Researcher: The target is a bacterial CHY-type domain-containing protein: MERPVVRGAVVDDETRCAHYHGPSDIIAIKFRCCGEFYPCFRCHQDAADHPIERWPIADQEQPAVLCGACGHVLTVRGYLDSSGCPSCSAQFNERCALHHHLYFEPASV

The starting nanobody, numbered sequentially along its chain, is: EVQLVESGGGLVQPGRSLTLSCAASGFSSGIFDAGWYRQAPGKQRELVAIILGDVTTYADSVKGRFTISRDNAKNSIYLQMNSLRPEDTALYYCAASFYEDQMKLYWGQGTQVTVSS

This is the structural model for those sequences.
């Protein structure tokens, strides 16, 4: 009973949702603004009464990404540095790179 | 064959404007999610702007100066770049996913923007 509750328009046990439900759409994000897991930014937008707040660079060790395939929770840094789950090897959707900026502050250069 | 082709780059003086275009071909469906990235010599590729349905967001360095948009009928995305600065000099790439292949991110070859006196 250690799997976090995932809110939003979830459509299966691997956290696919009404907005993104391809084979590799298997993650949920813990949103910094509320501490709740949602499969995507749209699920949060539809359910929440507040805007998204991004995880700052200082918080990259926060456990904020759930692998829906196995229930492992990755840190922000662990997720950004990987293409799949380190626990179960399930592949993550590479298109989600377009979404990272919505959830996480980019590293300064 | 899927292709993203950027155009509109060039050499311009600081303070001027350019519009970049990215045309998609080789899909029977439209653009799903898209964005613009840029890479200056010797630096990592960085996000410039993304458009996800009706949601847009921008890198802090370009907010208020750049606007991303798309035309679904033409299967294209655009980047309007105003008040250009020398630090905007980079190779600009579009990236997109398509409704028929939502798991993959496709990249163009890039268009060069050079802002110099």
């Amino acid at each position: 009973m250690e799997r976090p509750v995932v809110r939003g328009a979830v459509v299966d046990d691997e956290t696919r949702c009404a907005h993104y439900h391809g084979p590799s759409d298997i993650i949920a994000i813990k949103f910094r603004c509320c501490g709740e897991f949602y499969p995507c930014f749209r699920c949060h937008q539809d359910a929440a009464d507040h805007p998204i707040e991004r995880w700052p660079i200082a918080d990259q060790e926060q456990p904020a990404v759930l692998c829906g395939a196995c229930g492992h929770v990755l840190t922000v840094r662990g997720y950004l540095d990987s293409s799949g789950c380190p626990s179960c090897s399930a592949q993550f959707n590479e298109r989600c790179a377009l979404h990272h900026h919505l959830y996480f502050e980019p590293a300064s250069v | 064959e899927v292709q993203l082709v950027e155009s509109g780059g060039g050499l311009v003086q600081p303070g001027r404007s350019l519009t970049l275009s990215c045309a998609a071909s080789g899909f029977s469906s439209g653009i799903f999610d898209a964005g613009w990235y840029r890479q200056a010599p010797g630096k990592q590729r960085e996000l410039v702007a993304i458009i996800l349905g009706d949601v847009t967001t921008y890198a802090d360095s370009v907010k208020g100066r750049f606007t991303i948009s798309r035309d679904n009928a033409k299967n294209s995305i655009y980047l309007q770049m105003n008040s250009l600065r020398p630090e905007d000099t980079a190779l600009y790439y579009c990236a997109a996913s398509f409704y028929e292949d939502q798991m993959k991110l496709y990249w163009g070859q890039g268009t060069q923007v050079t802002v110099s006196s």

Modeller: All the structures and binding outcomes here are computed predictions, not measurements.

Researcher: Tell me whether Ala34Val + Tyr58Asp leaves the nanobody binding better or worse than the start.

Modeller: Worse, by prediction. Ala34 in CDR1 grazes target Leu98, and Tyr58 in CDR2 grazes target His101. The variant has no reliable pose, and neither mutation can be singled out.

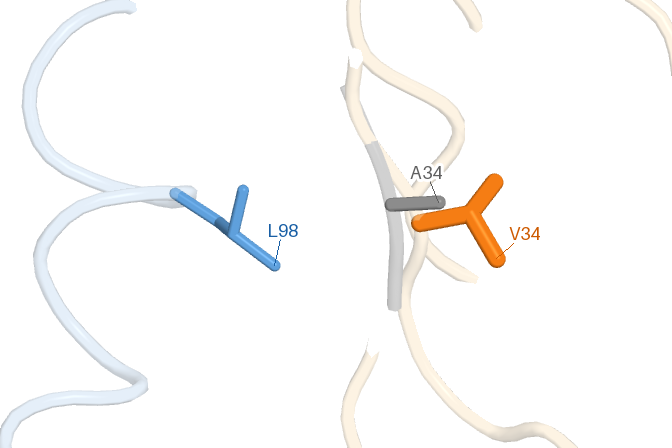
Ala34Val beside target Leu98, with the old side chain gray, the new one orange and the target blue. Only one of the repeated predictions is pictured each time, with dashes for its possible hydrogen bonds; the text counts only contacts that most of the models share.

Researcher: Would Ala34Arg be worth keeping?

Modeller: No, predicted binding declines sharply. The new arrangement is uncertain, but both variants that enlarge Ala34 lose, suggesting little room near target Leu98.

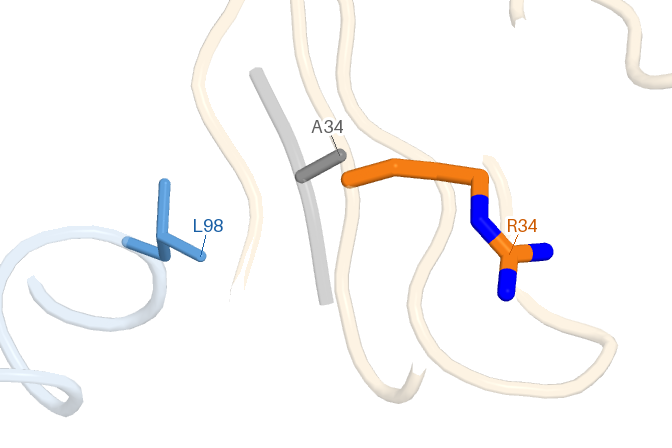
Ala34Arg beside target Leu98.

Researcher: Does Gly35Ser bring stronger binding?

Modeller: No, modelled binding weakens greatly. Gly35 also lies at the edge of target Leu98. Even a small side chain may crowd this spot or disturb the binder's backbone, though no dependable structure shows it.

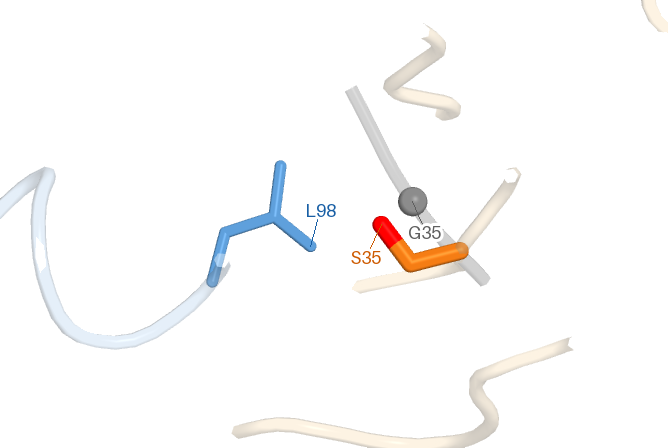
Gly35Ser beside target Leu98.

Researcher: Is binding better or worse with Gln102Arg?

Modeller: Far worse, as computed. Gln102 in CDR3 makes backbone hydrogen bonds with target Asn93 and Arg95. The variant cannot be placed confidently, so contacts don't explain the loss.

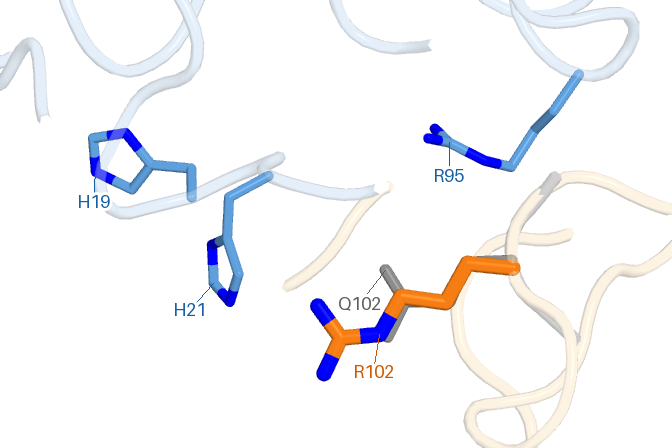
Gln102Arg with target His19, His21 and Arg95.

Researcher: Would Leu52Ile + Met103Asp be worth adopting?

Modeller: Not especially; predicted binding barely changes. Leu52 rests against target Phe41, His99 and Leu102, with a backbone hydrogen bond to Arg42, whereas isoleucine keeps only His99. Met103 lies along target Gly22, Pro23, Ser24 and Asn93, and aspartate hydrogen-bonds to the last two. A loss and a gain may be cancelling.

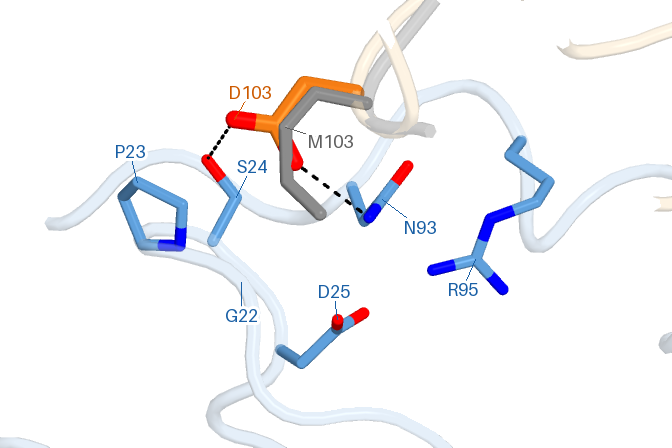
Met103Asp with target Gly22 to Asp25, Asn93 and Arg95.

Researcher: Does Ser97Tyr strengthen binding?

Modeller: No, it is expected to weaken. Ser97 sits against target Arg95, where a bulky ring may not fit, but there is no trustworthy pose to check.

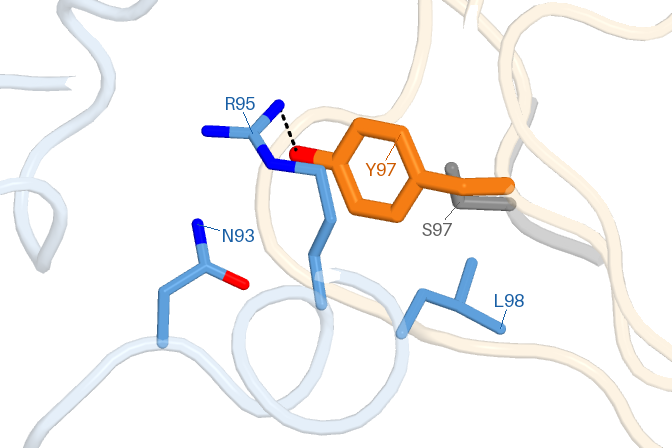
Ser97Tyr with target Asn93, Arg95 and Leu98.

Researcher: Tell me whether Met103Asp alone is better or worse.

Modeller: Better in the prediction, and it becomes the best design so far. Where methionine only packed, aspartate hydrogen-bonds to target Ser24 and Asn93, and its backbone pairs with that of Glu94. These polar contacts apparently outweigh the like charge of nearby target Asp25. This also implies that Leu52Ile was a cost earlier.

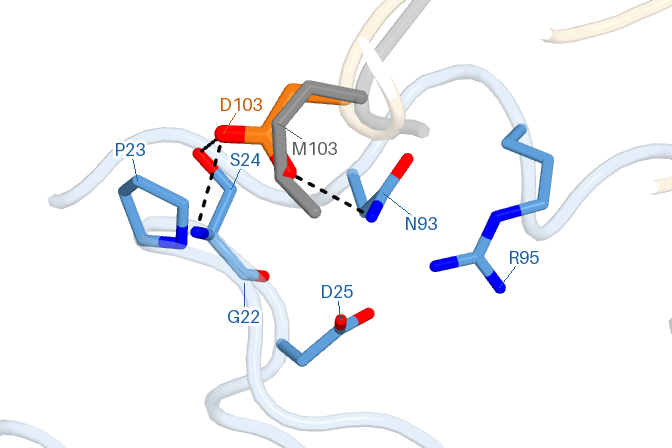
Met103Asp with target Gly22 to Asp25, Asn93 and Arg95.

Researcher: On that design, would Asp33Glu + Ile50Ala + Gln102Arg + Asp103Gln be worth keeping?

Modeller: Yes, predicted binding improves, and all four carry forward. Glu33 keeps the salt bridge to target Arg95 and hydrogen bonds to Tyr20 and His99, and its longer chain now packs against both rings. Gln103 hydrogen-bonds to target Asp25 instead of facing it with a like charge. Ala50 loses target Leu102, Arg102 loses its backbone bond to target Asn93, and binder Asp60 gains a salt bridge to target Arg54. Positions 33 and 103 look helpful, but no mutation is isolated.

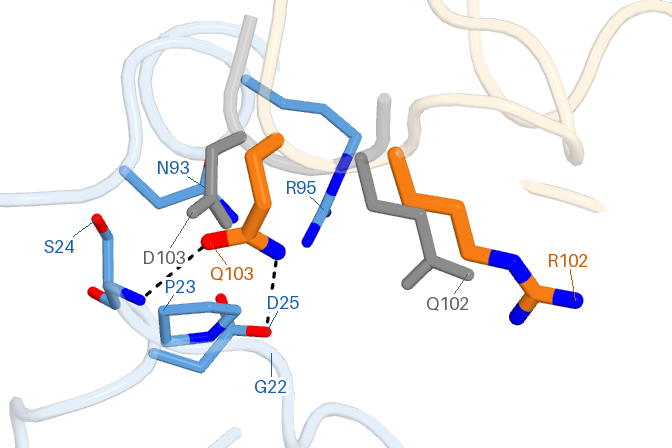
Asp103Gln + Gln102Arg with target Gly22 to Asp25, Asn93 and Arg95.

Researcher: Does Ala50Ile + Gln103Met bind more strongly than the best design so far?

Modeller: No, computed binding is much weaker, with no reliable pose. Methionine cannot reproduce Gln103's hydrogen bonds to target Ser24, Asp25 and Asn93, although the larger residue at binder position 50 could also contribute.

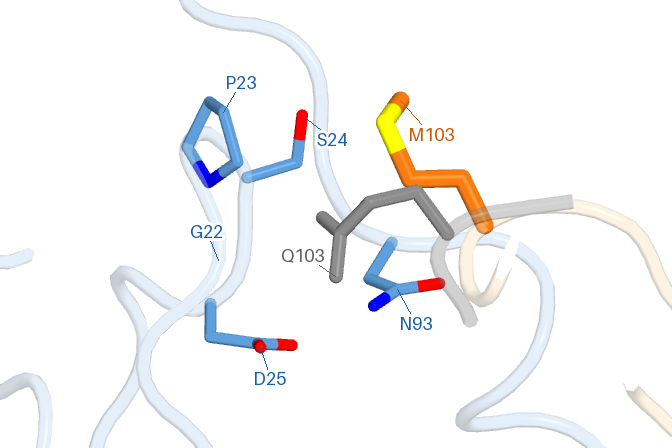
Gln103Met with target Gly22 to Asp25 and Asn93.

Researcher: Does Thr57Ser leave binding better or worse?

Modeller: Neither; predicted binding looks about equal, so Thr57 stays. Threonine packs against target Leu102, while serine, a methyl group smaller, only brushes Leu98, His101 and Leu102. Binder Leu52 also loses target Leu102, at little apparent cost.

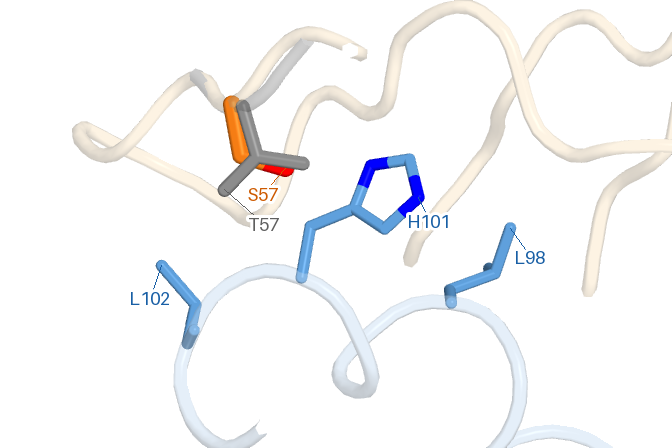
Thr57Ser with target Leu98, His101 and Leu102.

Researcher: Would Glu33Asp + Ser97Ala + Tyr99Arg + Gln103Asp be worth adopting?

Modeller: No, modelled binding declines. Asp33 forms its salt bridge with target Arg42 instead of Arg95, while binder Asp54 loses Arg42 and binder Phe32 loses Arg95. Asp103 again brings negative charge near target Asp25. Ala97 still meets target Arg95, and binder position 99 has no steady contact either way. The aspartates are plausible causes, but neither is tested alone here.

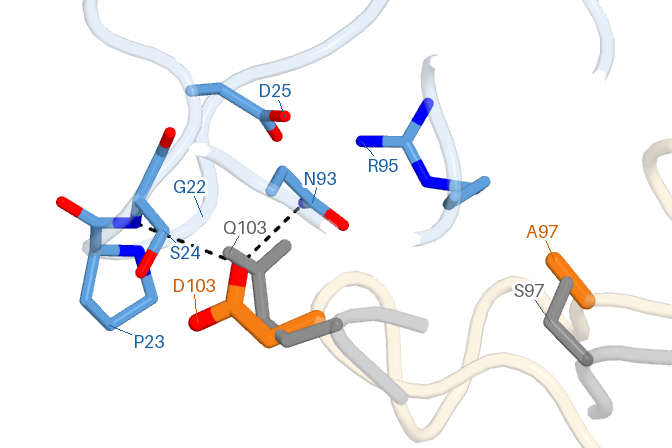
Gln103Asp + Ser97Ala with target Gly22 to Asp25, Asn93 and Arg95.

Researcher: Does Leu52Phe + Asp54Leu + Thr57Asp + Ala59Tyr bring stronger binding?

Modeller: No; it is predicted to roughly match the best design so far, which stands. Phe52 retains most of leucine's contacts, and Leu54 gives up the salt bridge to target Arg42. Asp57 hydrogen-bonds to target His101 and Tyr59 reaches target Pro106, perhaps compensating.

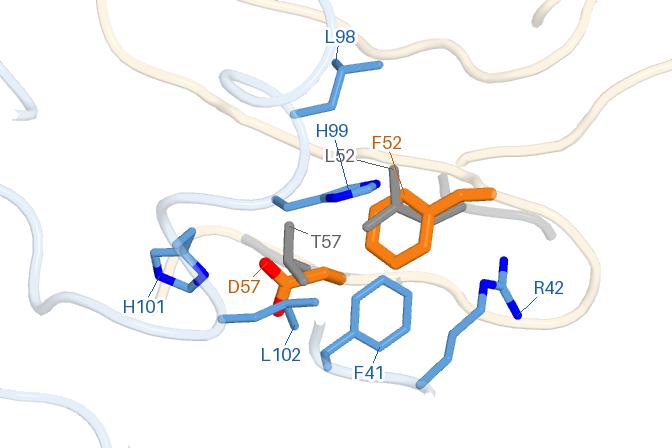
Leu52Phe + Thr57Asp with target Phe41, Arg42, His99, His101 and Leu102.

Researcher: Is Leu52Ala + Gly53Gln better or worse?

Modeller: Neither; computed binding is about equal, and the pair is not kept. Ala52 retains only target Phe41. Gly53 scarcely reached target Arg42, whereas glutamine packs against and hydrogen-bonds to target Tyr20, which may offset the lost hydrophobic contact.

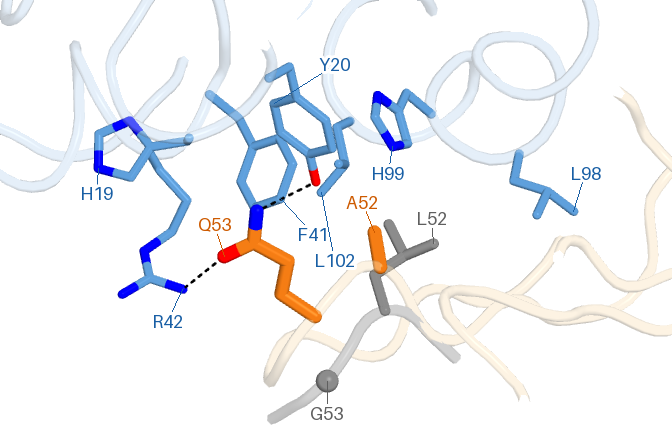
Leu52Ala + Gly53Gln with target Tyr20, Phe41, Arg42, Leu98, His99 and Leu102.

Researcher: Would Ala50Ile + Arg102Gln be worth keeping?

Modeller: No, predicted binding declines. Ile50 reaches target Leu102 as well as Leu98, and Gln102 keeps the backbone bond to target Arg95. But the pose shifts: despite some new contacts, Glu33 stops packing against target Arg95, and Leu52 leaves target Phe41. That rearrangement may cost more than the local gain.

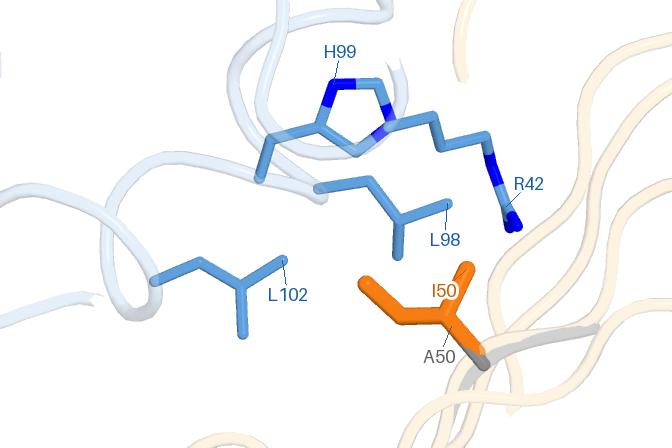
Ala50Ile, with the old binder laid onto the new pose, near target Arg42, Leu98, His99 and Leu102.

Researcher: Does Thr57Ser + Arg102Gln strengthen binding?

Modeller: Yes, stronger binding is predicted, and both carry forward. Ser57 still meets target Leu102 and Gln102 still bonds to target Arg95, while binder Ala59 gains a backbone hydrogen bond to target His101. Thr57Ser alone was neutral, so glutamine seems to help, at least alongside serine, though its own contacts don't show why.

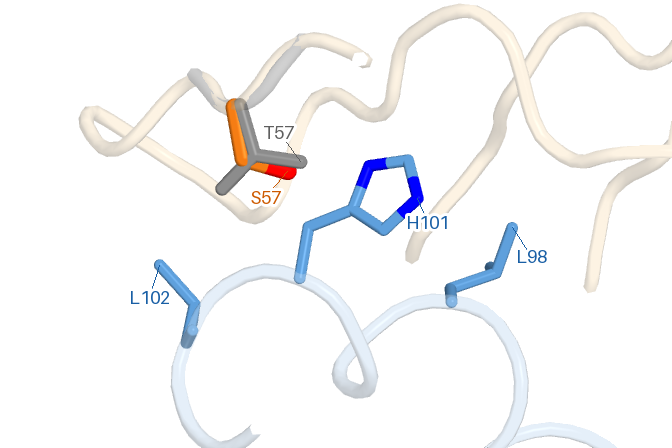
Thr57Ser with target Leu98, His101 and Leu102.

Researcher: Tell me whether Glu33Val is better or worse than that design.

Modeller: Far worse, by prediction. No dependable pose emerges, but valine's side chain can supply neither the salt bridge to target Arg95 nor the hydrogen bonds to Tyr20 and His99.

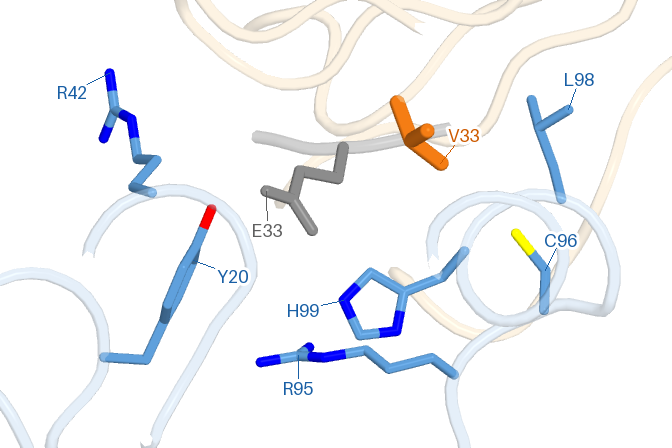
Glu33Val with target Tyr20, Arg42, Arg95 and His99.

Researcher: Would Glu33Gln be worth adopting?

Modeller: No, modelled binding falls steeply. Glutamine is similar in size and hydrogen-bonds to target Tyr20, Arg95 and His99, but forms no salt bridge. Binder Leu52 and Val55 also lose target Phe41. The negative charge itself therefore seems important.

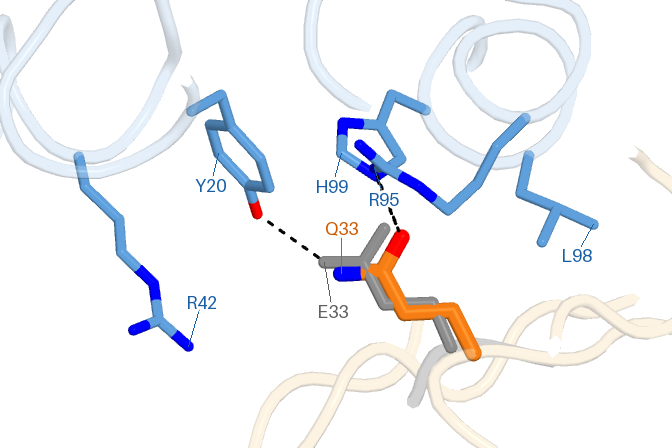
Glu33Gln with target Tyr20, Arg42, Arg95 and His99.

Researcher: Does Ala50Ile alone bring stronger binding?

Modeller: Yes, predicted binding strengthens, and it is kept. Isoleucine spans target Leu98 and Leu102, where alanine reached only Leu98. Glu33 adds a salt bridge to target Arg42, and Ser57 and the Tyr58 backbone replace Ala59 in hydrogen-bonding to target His101. This variant differs from the losing Ala50Ile + Arg102Gln variant only by Ser57, so the smaller neighbour may let isoleucine fit.

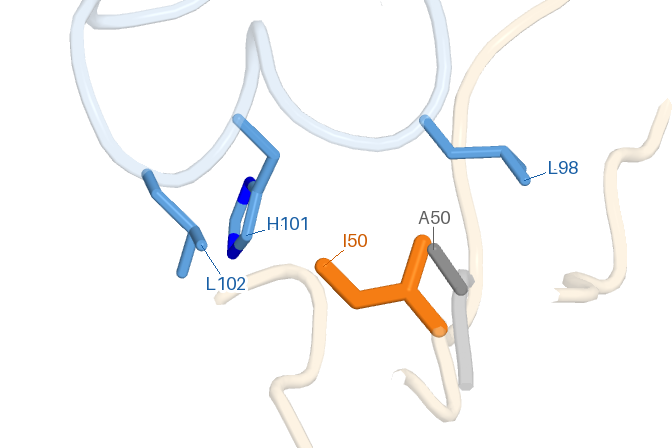
Ala50Ile with target Leu98, His101 and Leu102.

Researcher: Which design is best overall?

Modeller: The one carrying Asp33Glu + Thr57Ser + Met103Gln relative to the start. It has a confidently modelled interface and far better predicted binding: EVQLVESGGGLVQPGRSLTLSCAASGFSSGIFEAGWYRQAPGKQRELVAIILGDVTSYADSVKGRFTISRDNAKNSIYLQMNSLRPEDTALYYCAASFYEDQQKLYWGQGTQVTVSS

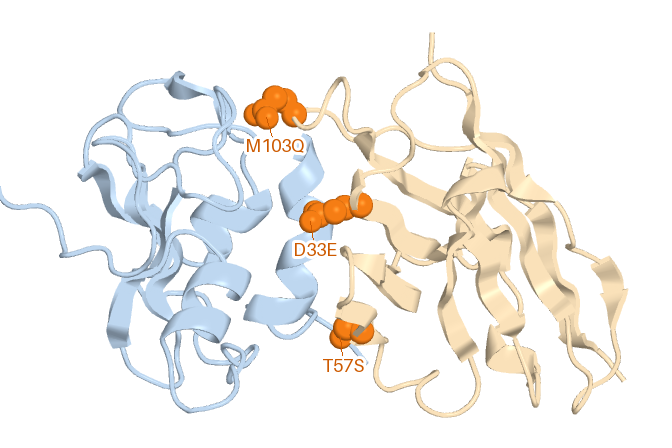
The final complex, with the target pale blue, the binder pale orange and side chains that differ from the start as orange spheres.

Researcher: What does this target want from a binder?

Modeller: The predictions favor a negative charge at binder position 33, with glutamate reaching target Arg42, Arg95, Tyr20 and His99. At 103 they favor a hydrogen-bonding side chain for target Ser24 and Asn93, and glutamine offers that without a like charge beside Asp25. Binder Gln102 adds backbone bonds to target Asn93 and Arg95.

They also favor hydrophobic cover for target Phe41, Leu98 and Leu102, supplied by binder Tyr37, Ile50, Leu52, Val55 and Leu105. Position 52 tolerates some change alongside other mutations, while Ile50 shows its benefit with Ser57, which bonds to target His101.

They disfavor removing the charge at binder position 33, enlarging Ala34 or Gly35, and putting a bulky ring at 97. Arginine at 102 appears in one improved combination, but glutamine fares better wherever that is the only difference.